A binder to ribosome-binding factor A faces a surface of mixed chemistry, where leucines and aromatic rings lie among charged and polar groups on helices and strands. It has to cover the greasy parts without stranding the polar ones. The binder here is a nanobody, and every structure and binding effect described, however believable, comes from computation and not experiment.

Target sequence: MRWWRLKMPKSRNLSRNESLMLRHLSEIISYKVGDPSLGLATVSAVELTRDYSYAKVYISFLGDGDVEAKMEILNNASGFIRHELSQKMNIRKTPELRFIYDDTFERVAKLDELLKRTKK

Starting nanobody: QVQLQESGGGLVQAGGSLRLSCAASGSVGEILAEGWYRQAPGKLRELVAAINIVGGTAYADSVKGRFTISRDNAKNTVYLQMNSLKAEDTAVYYCNAVVPGGSATEVYWGQGTQVTVSS

A model of the two together, with the target as the first chain:
Amino acid sequence: MRWWRLKMPKSRNLSRNESLMLRHLSEIISYKVGDPSLGLATVSAVELTRDYSYAKVYISFLGDGDVEAKMEILNNASGFIRHELSQKMNIRKTPELRFIYDDTFERVAKLDELLKRTKK
Amino acid sequence: QVQLQESGGGLVQAGGSLRLSCAASGSVGEILAEGWYRQAPGKLRELVAAINIVGGTAYADSVKGRFTISRDNAKNTVYLQMNSLKAEDTAVYYCNAVVPGGSATEVYWGQGTQVTVSS
Repeated sequence: MRWWRLKMPKSRNLSRNESLMLRHLSEIISYKVGDPSLGLATVSAVELTRDYSYAKVYISFLGDGDVEAKMEILNNASGFIRHELSQKMNIRKTPELRFIYDDTFERVAKLDELLKRTKK
Repeated sequence: QVQLQESGGGLVQAGGSLRLSCAASGSVGEILAEGWYRQAPGKLRELVAAINIVGGTAYADSVKGRFTISRDNAKNTVYLQMNSLKAEDTAVYYCNAVVPGGSATEVYWGQGTQVTVSS
């Protein structure tokens, strides 16, 4: 057994479908979920299981607002989002979606604030 | 690794217009979203406008109807068209880009361009 097979990246088909899902989910969330309090969201990554049963969908928000409330909107709309995704993908099985908050922008903003305070 | 270069800042009279550009270079094929932020002296950096990978946009309430964000994918450049400028728009304007990282999303910033609106 060759050791490089234990470290092989995802198959091209799996990676391609993750990329397609990222674009389709971004479109659905941006244009089809009709809740203005959601604001602008960016899908940061999609992690799809090999059997297509589940997809982790990482979400960043590009504006102010209550992140917990925005995540609740997405979770409450997950069935609608999954249905819309099934209409756009050429796959037999549409995964159950699990939305995960990506706090990168929040962490970056907090670091800038801390650096300004310590400058004194 | 993405490098961002802002341009188009300067001095303009109130009521005037400016167009900012943010040219991206390096590993640009992975950019998920881009935005314009501004920072006035003594204030925190605030979002002005953002655009995501599918063309969805958002604006701060203070600039809606006056500013327009747009993207030219062939040039890997994002623009901020600023019309009906006011004194309170005076700030250093920064662009950023959101890209996938290994274990976390990465954010790259430009160095900023000064916009000064005189009355």

Numbering is sequential along each chain, not by an antibody scheme. Mutated residues belong to the binder, and the partners they contact belong to the target. Each variant is compared with the baseline, the best design so far.

Binder I53 rests against target R23, G55 hydrogen-bonds through its backbone to Y31, and T105 bonds to D102 and touches T104. Do I53S, G55L and T105G favour or disfavour predicted binding?

They disfavour it. L55 keeps the Y31 bond and G105 makes backbone bonds to D102, T104 and R107, but S53 only grazes S26. Losing the nonpolar cover over R23 may contribute.

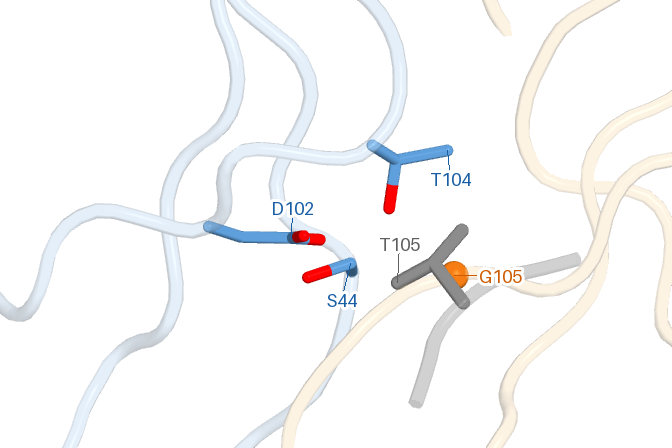
T105G near target S44, D102 and T104, with the old side chain gray, the new one orange and target residues blue. Throughout, dashed lines are the polar contacts of just the one model drawn; the text goes by what most predictions agree on, which may be fewer bonds.

Binder V54 lies against target S26, E27 and Y31, while V98 and V107 touch F105. How do V54D, V98F and V107W change predicted affinity?

They probably lower it greatly, and no reliable complex emerges. Aspartate could repel E27, and two added aromatics could crowd F105.

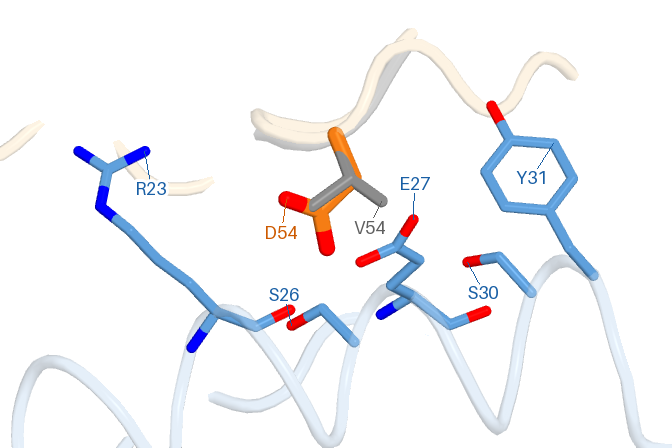
V54D on the baseline pose, near target S26, E27 and Y31.

Say we engineer G55I, A58Q and N96D into the binder, where G55 bonds to target Y31, A58 touches L40 and N96 grazes F105. Predicted gain, loss, or no real change?

A large loss, with no trustworthy placement. Polar groups beside hydrophobic L40 and F105 may be poorly suited.

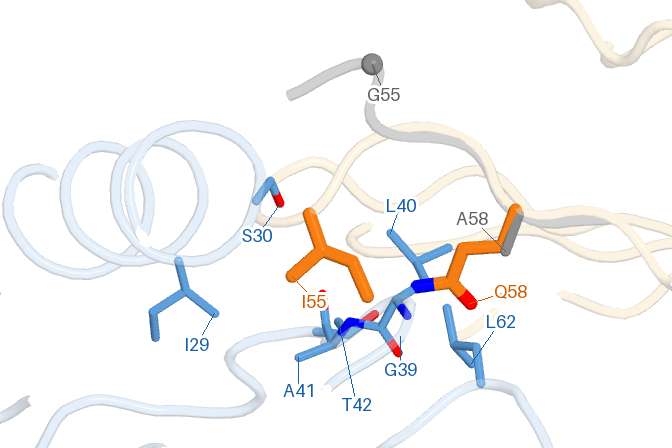
A58Q and G55I on the baseline pose, near target S30, L40 and L62.

Binder L32 contacts target L22 and S44, N52 touches L40 and bonds to S30 and the A41 backbone, and V54 meets S26, E27 and Y31. Are L32Y, N52S and V54Y harmful or helpful to the modelled complex?

Very harmful, leaving its arrangement uncertain. Serine may be too short to replace the asparagine's bonds.

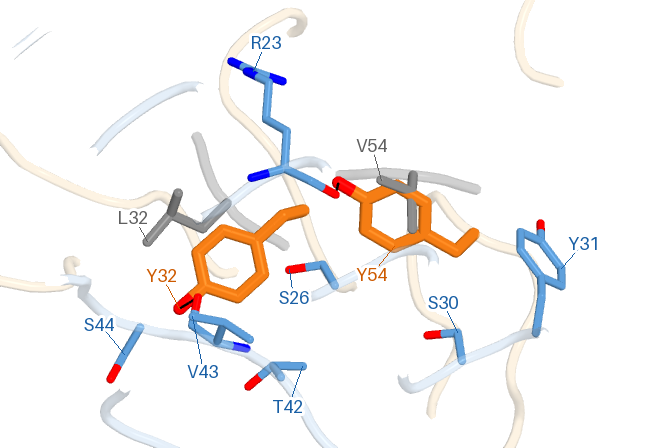
V54Y and L32Y near target S26, Y31 and S44.

Are N52P, V54L and N96G predicted to make the binder stickier, given that N52 bonds to target S30 and A41, V54 lies by Y31 and N96 grazes F105?

No, likely far less sticky, and the model cannot place it with confidence. Proline donates no hydrogen bond and could distort CDR2.

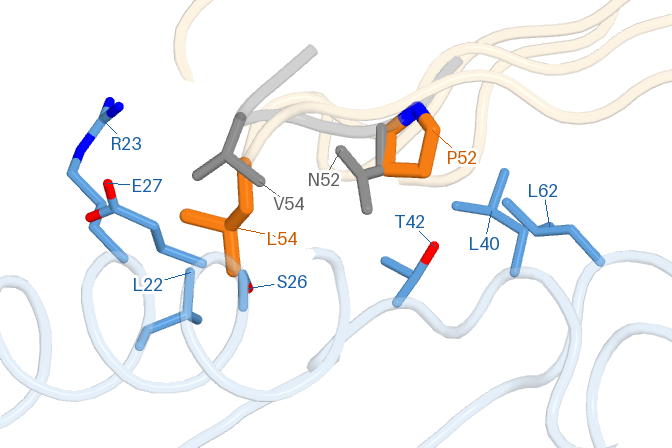
V54L and N52P on the baseline pose, near target S26, E27 and L40.

Binder L32 touches target L22 and S44, T57 skims L40, and T105 bonds to D102. Do L32V, T57N and T105E favour or disfavour computed binding?

They strongly disfavour it, and no dependable structure results. Glutamate near D102 would bring like charges together, one possible cause.

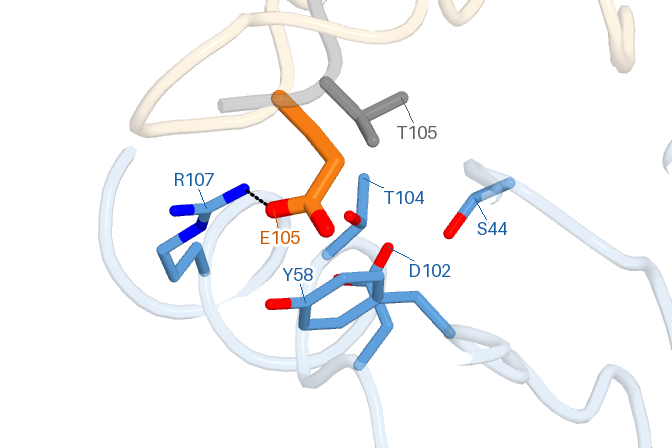
T105E near target D102, T104 and R107.

How do L32N, I51V and N52H change expected affinity, where L32 covers target L22, I51 grazes L40, and N52 bonds to S30 and A41?

They probably lower it sharply, with no convincing fit. Asparagine would be a poor partner for L22, and histidine may not reproduce the old bonds.

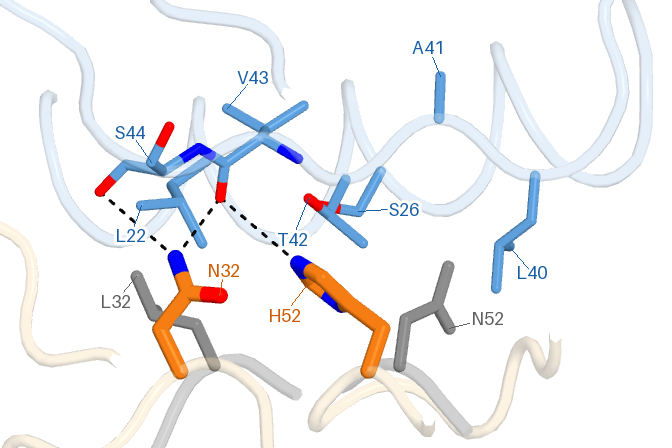
N52H and L32N near target L22, L40 and A41.

Say we introduce I53L, V54A and V107Q, at positions touching target R23, the S26/E27/Y31 patch and F105 respectively. Predicted gain, loss, or no real change?

A large gain, and this becomes the baseline. The binder shifts: L53 meets E27 and Y31, bonding to the latter through its backbone, A54 sits against S30 and Y31, and Q107 still touches F105. Binder E30 gains a salt bridge to R23, while L32 trades L22 and S44 for S26. The leucine and smaller alanine may seat CDR2 better on the helix, though no mutation is tested alone.

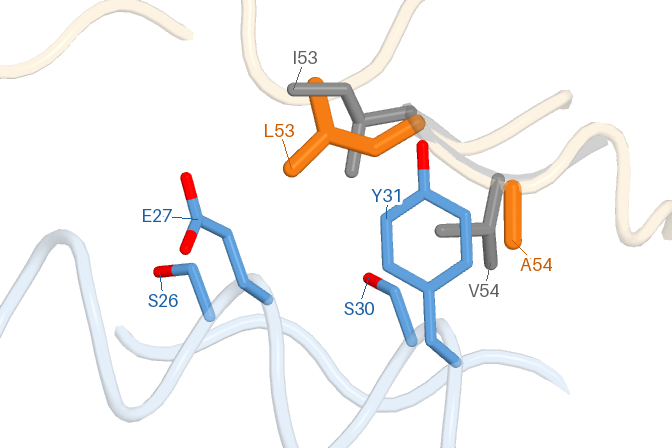
V54A and I53L near target E27, S30 and Y31, with the old binder laid onto the new pose.

Binder G56 now skims target L40, A104 touches A45, and T105 contacts L22 and pairs backbones with S44. Are G56P, A104L and T105R harmful or helpful to the predicted complex?

Very harmful, and no credible arrangement is found. Bulky side chains may keep CDR3 from lying along the target strand.

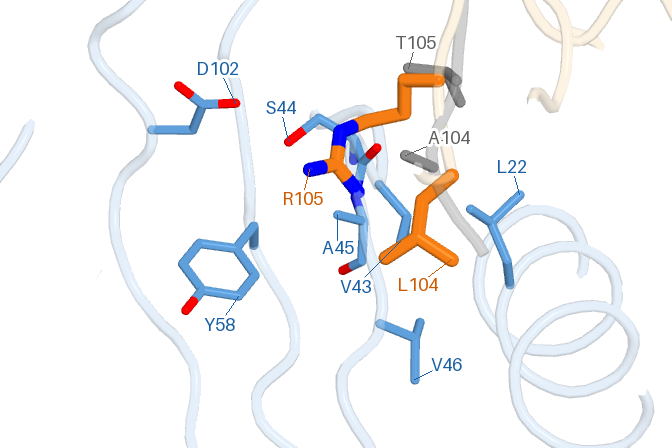
T105R and A104L on the baseline pose, near target L22, S44 and A45.

Binder E30 forms a salt bridge with target R23, G56 skims L40, and S103 touches E18 and pairs backbones with V46. Are E30D, G56Y and S103I predicted to make the binder stickier?

No, likely much less sticky. D30 and I103 keep those contacts and Y56 makes only glancing ones, but the binder shifts, losing framework contacts with target E113 and D64. The tyrosine's bulk might drive that movement.

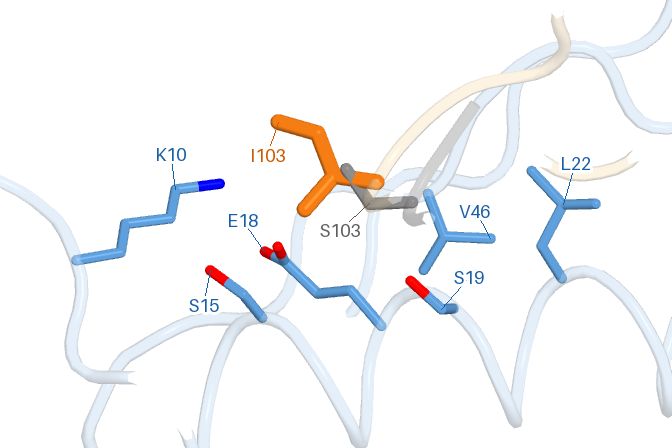
S103I near target E18, S19 and V46.

Do I51A, P100D and S103G favour or disfavour modelled binding, when I51 grazes target L40, P100 rests on L22 and R23, and S103 meets E18 and V46?

They strongly disfavour it, although D100 forms a salt bridge with R23. A51 still grazes L40, and G103 keeps the V46 pairing and bonds to S19 but loses E18. Giving up proline and adding glycine may leave CDR3 too flexible.

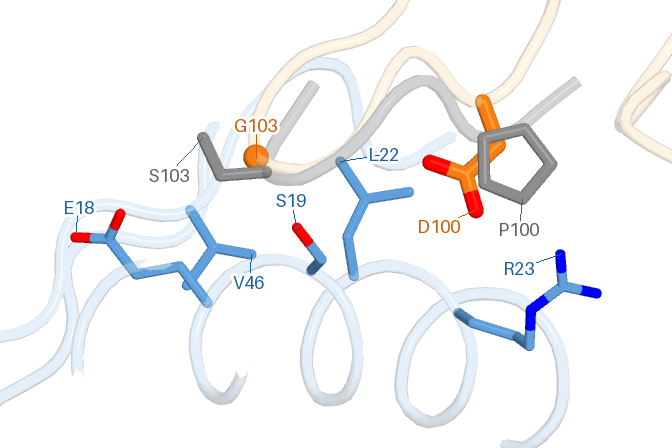
S103G and P100D near target E18, R23 and V46.

Binder E30 pairs with target R23, N52 lies against L40, and S103 meets E18 and V46. How do E30Y, N52F and S103T change predicted affinity?

They probably lower it greatly, and the placement becomes unreliable. Phenylalanine may be too large for the space beside L40.

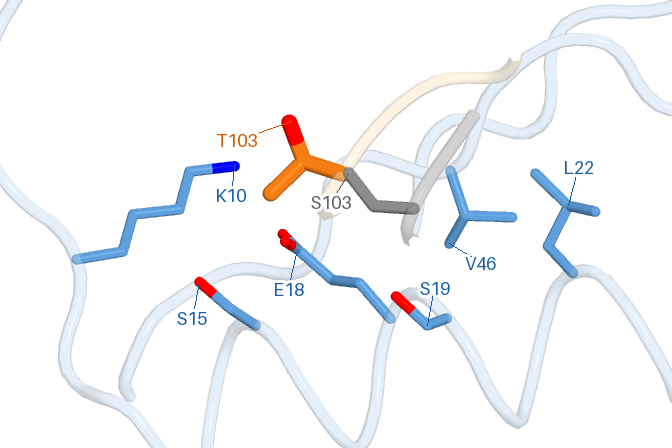
S103T near target E18, S19 and V46.

Say we make N52R, A54S and G102Y, where N52 touches target L40, A54 touches S30 and Y31, and the G102 backbone bonds to S19. Predicted gain, loss, or no real change?

A large loss, without a well-defined complex. Arginine may suit L40 poorly, and the CDR3 turn may need glycine's flexibility.

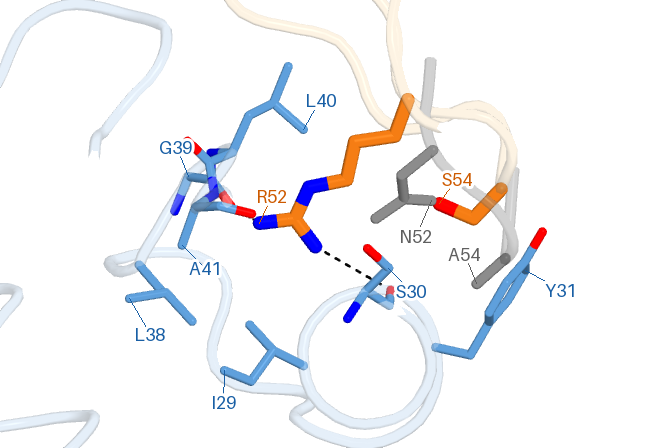
N52R and A54S near target S30, Y31 and L40.

Binder A33 skims target T42 and L62, N52 touches L40, and P100 rests on L22 and R23. Are A33H, N52M and P100F harmful or helpful to the computed complex?

Very harmful. All three new side chains contact those same partners, and binder R45 gains a salt bridge to D112, but L53 loses Y31 and L32 loses S26. The added bulk may lever the loops off the helix.

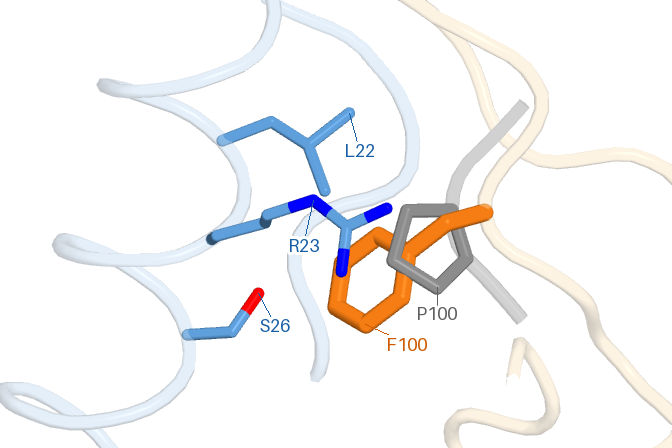
P100F near target L22, R23 and S26.

Are E30L, G56R and T105A predicted to make the binder stickier, given that E30 pairs with target R23, G56 skims L40, and T105 contacts L22 and bonds to S44?

Yes, likely stickier, and this variant is the new baseline. L30 lies against R23, R56 bonds to the backbone of target V33, and A105 keeps the S44 backbone pairing. The salt bridge appears dispensable, perhaps because leucine can cover the arginine's nonpolar stem.

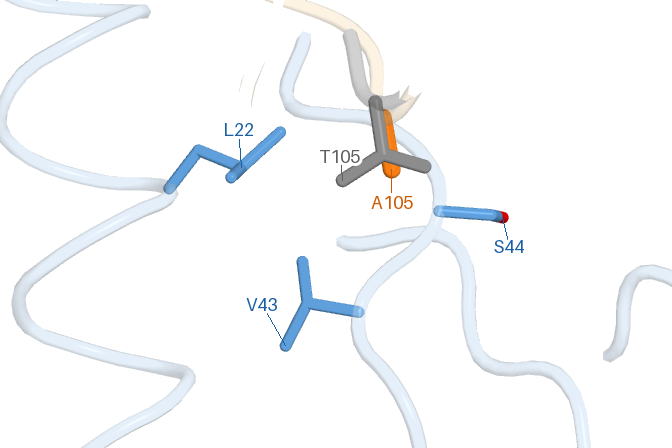
T105A near target L22, V43 and S44.

Binder A33 skims target T42 and L62, A58 touches L40, and P100 rests on L22 and R23. Do A33V, A58I and P100Q favour or disfavour predicted binding?

They favour it and are carried forward. V33 makes only light contacts, I58 spans L40 and L62, and Q100 touches L22 while bonding to the S19 backbone. Binder L32 gains L22 and T42, though L47 and A50 lose L62. Isoleucine plausibly fills out the leucine patch while glutamine anchors CDR3.

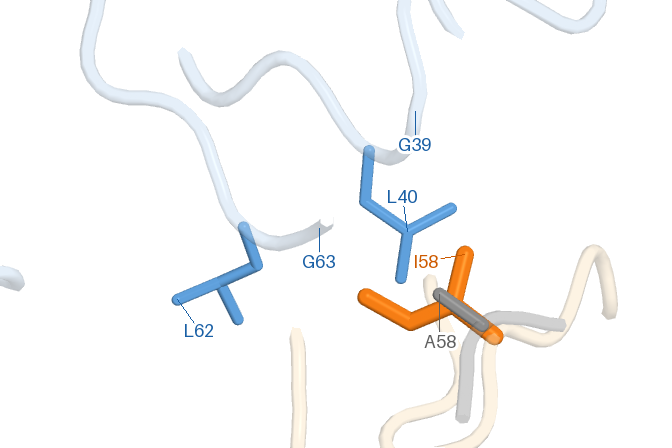
A58I near target L40 and L62.

In this baseline, binder I51 and R56 only graze target L40, while S103 touches E18 and makes backbone bonds to S19 and V46. How do I51T, R56K and S103R change predicted affinity?

They probably lower it. The binder shifts, T51 still grazes L40, K56 reaches S30, Y31 and L40, and R103 forms a salt bridge with E47. These additions may not repay the lost V46 pairing and the lost contacts of binder L30 with R23 and L32 with L22.

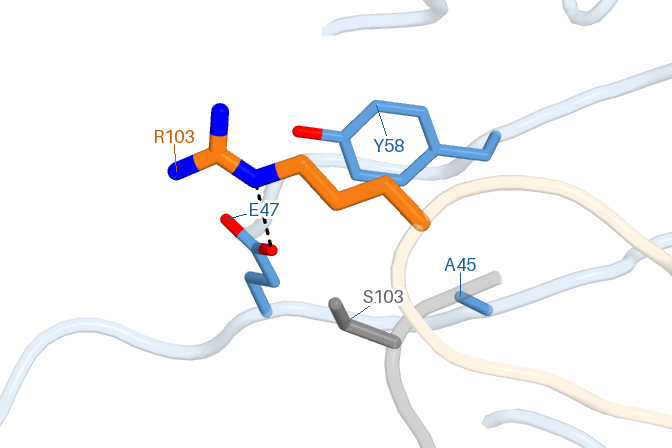
S103R near target A45, E47 and Y58, with the old binder laid onto the new pose.

Say we engineer I51Y, A54Y and S103N, where I51 grazes target L40, A54 touches S30 and Y31, and S103 meets E18, S19 and V46. Predicted gain, loss, or no real change?

A loss. Y51 still only grazes L40, N103 bonds to E18 and V46 but loses S19, and Y54 spreads over S26, E27, S30 and Y31. Binder L53 loses S26 and E27, suggesting that the tyrosine displaces its neighbour.

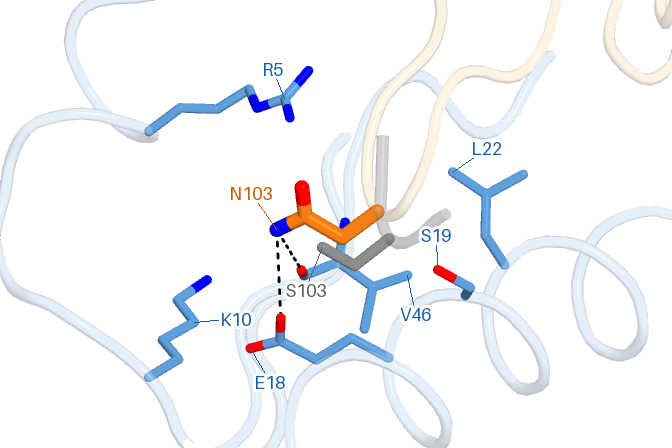
S103N near target E18, S19 and V46.

The best design overall carries I53L, V54A and V107Q, then E30L, G56R and T105A, then A33V, A58I and P100Q. Its interface is confidently modelled, and it is predicted to bind far better than the starting nanobody.

Final sequence: QVQLQESGGGLVQAGGSLRLSCAASGSVGLILVEGWYRQAPGKLRELVAAINLAGRTIYADSVKGRFTISRDNAKNTVYLQMNSLKAEDTAVYYCNAVVQGGSAAEQYWGQGTQVTVSS

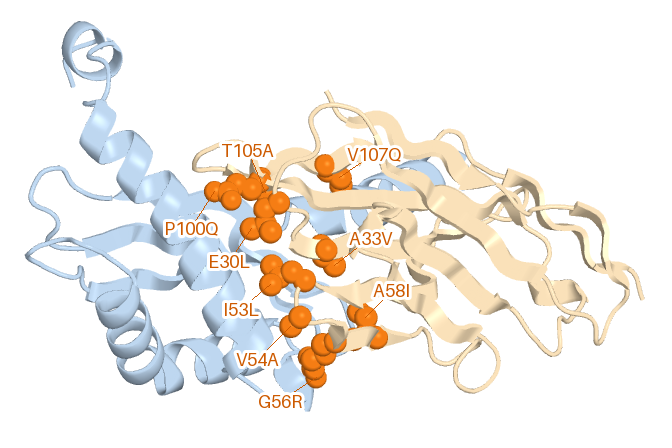
The final complex, with the target pale blue, the binder pale orange and side chains that differ from the start as orange spheres.

Because the mutations come in groups, the preferences at single positions are inferences. The predictions favor moderate-sized nonpolar side chains along the target helix: binder L30 on R23, L32 on L22, and L53 across S26, E27, S30 and Y31, with a small alanine at 54. Target L40 and L62 suit isoleucine at binder 58, alongside N52, which is replaced only in variants that fare much worse.

In CDR3, they favor Q100 and G102 bonding to target S19, then small residues at 103 to 105 that let the backbone pair with V46 and S44. Binder V98 covers target F105, while framework R45 and W109 meet V108.

The changes to avoid, on these predictions, are bulk at binder 52, 54 and 102 to 105, and anything that pulls L53 off the helix or breaks the strand pairing. A new salt bridge is not enough to rescue any variant that gains one while giving up those features.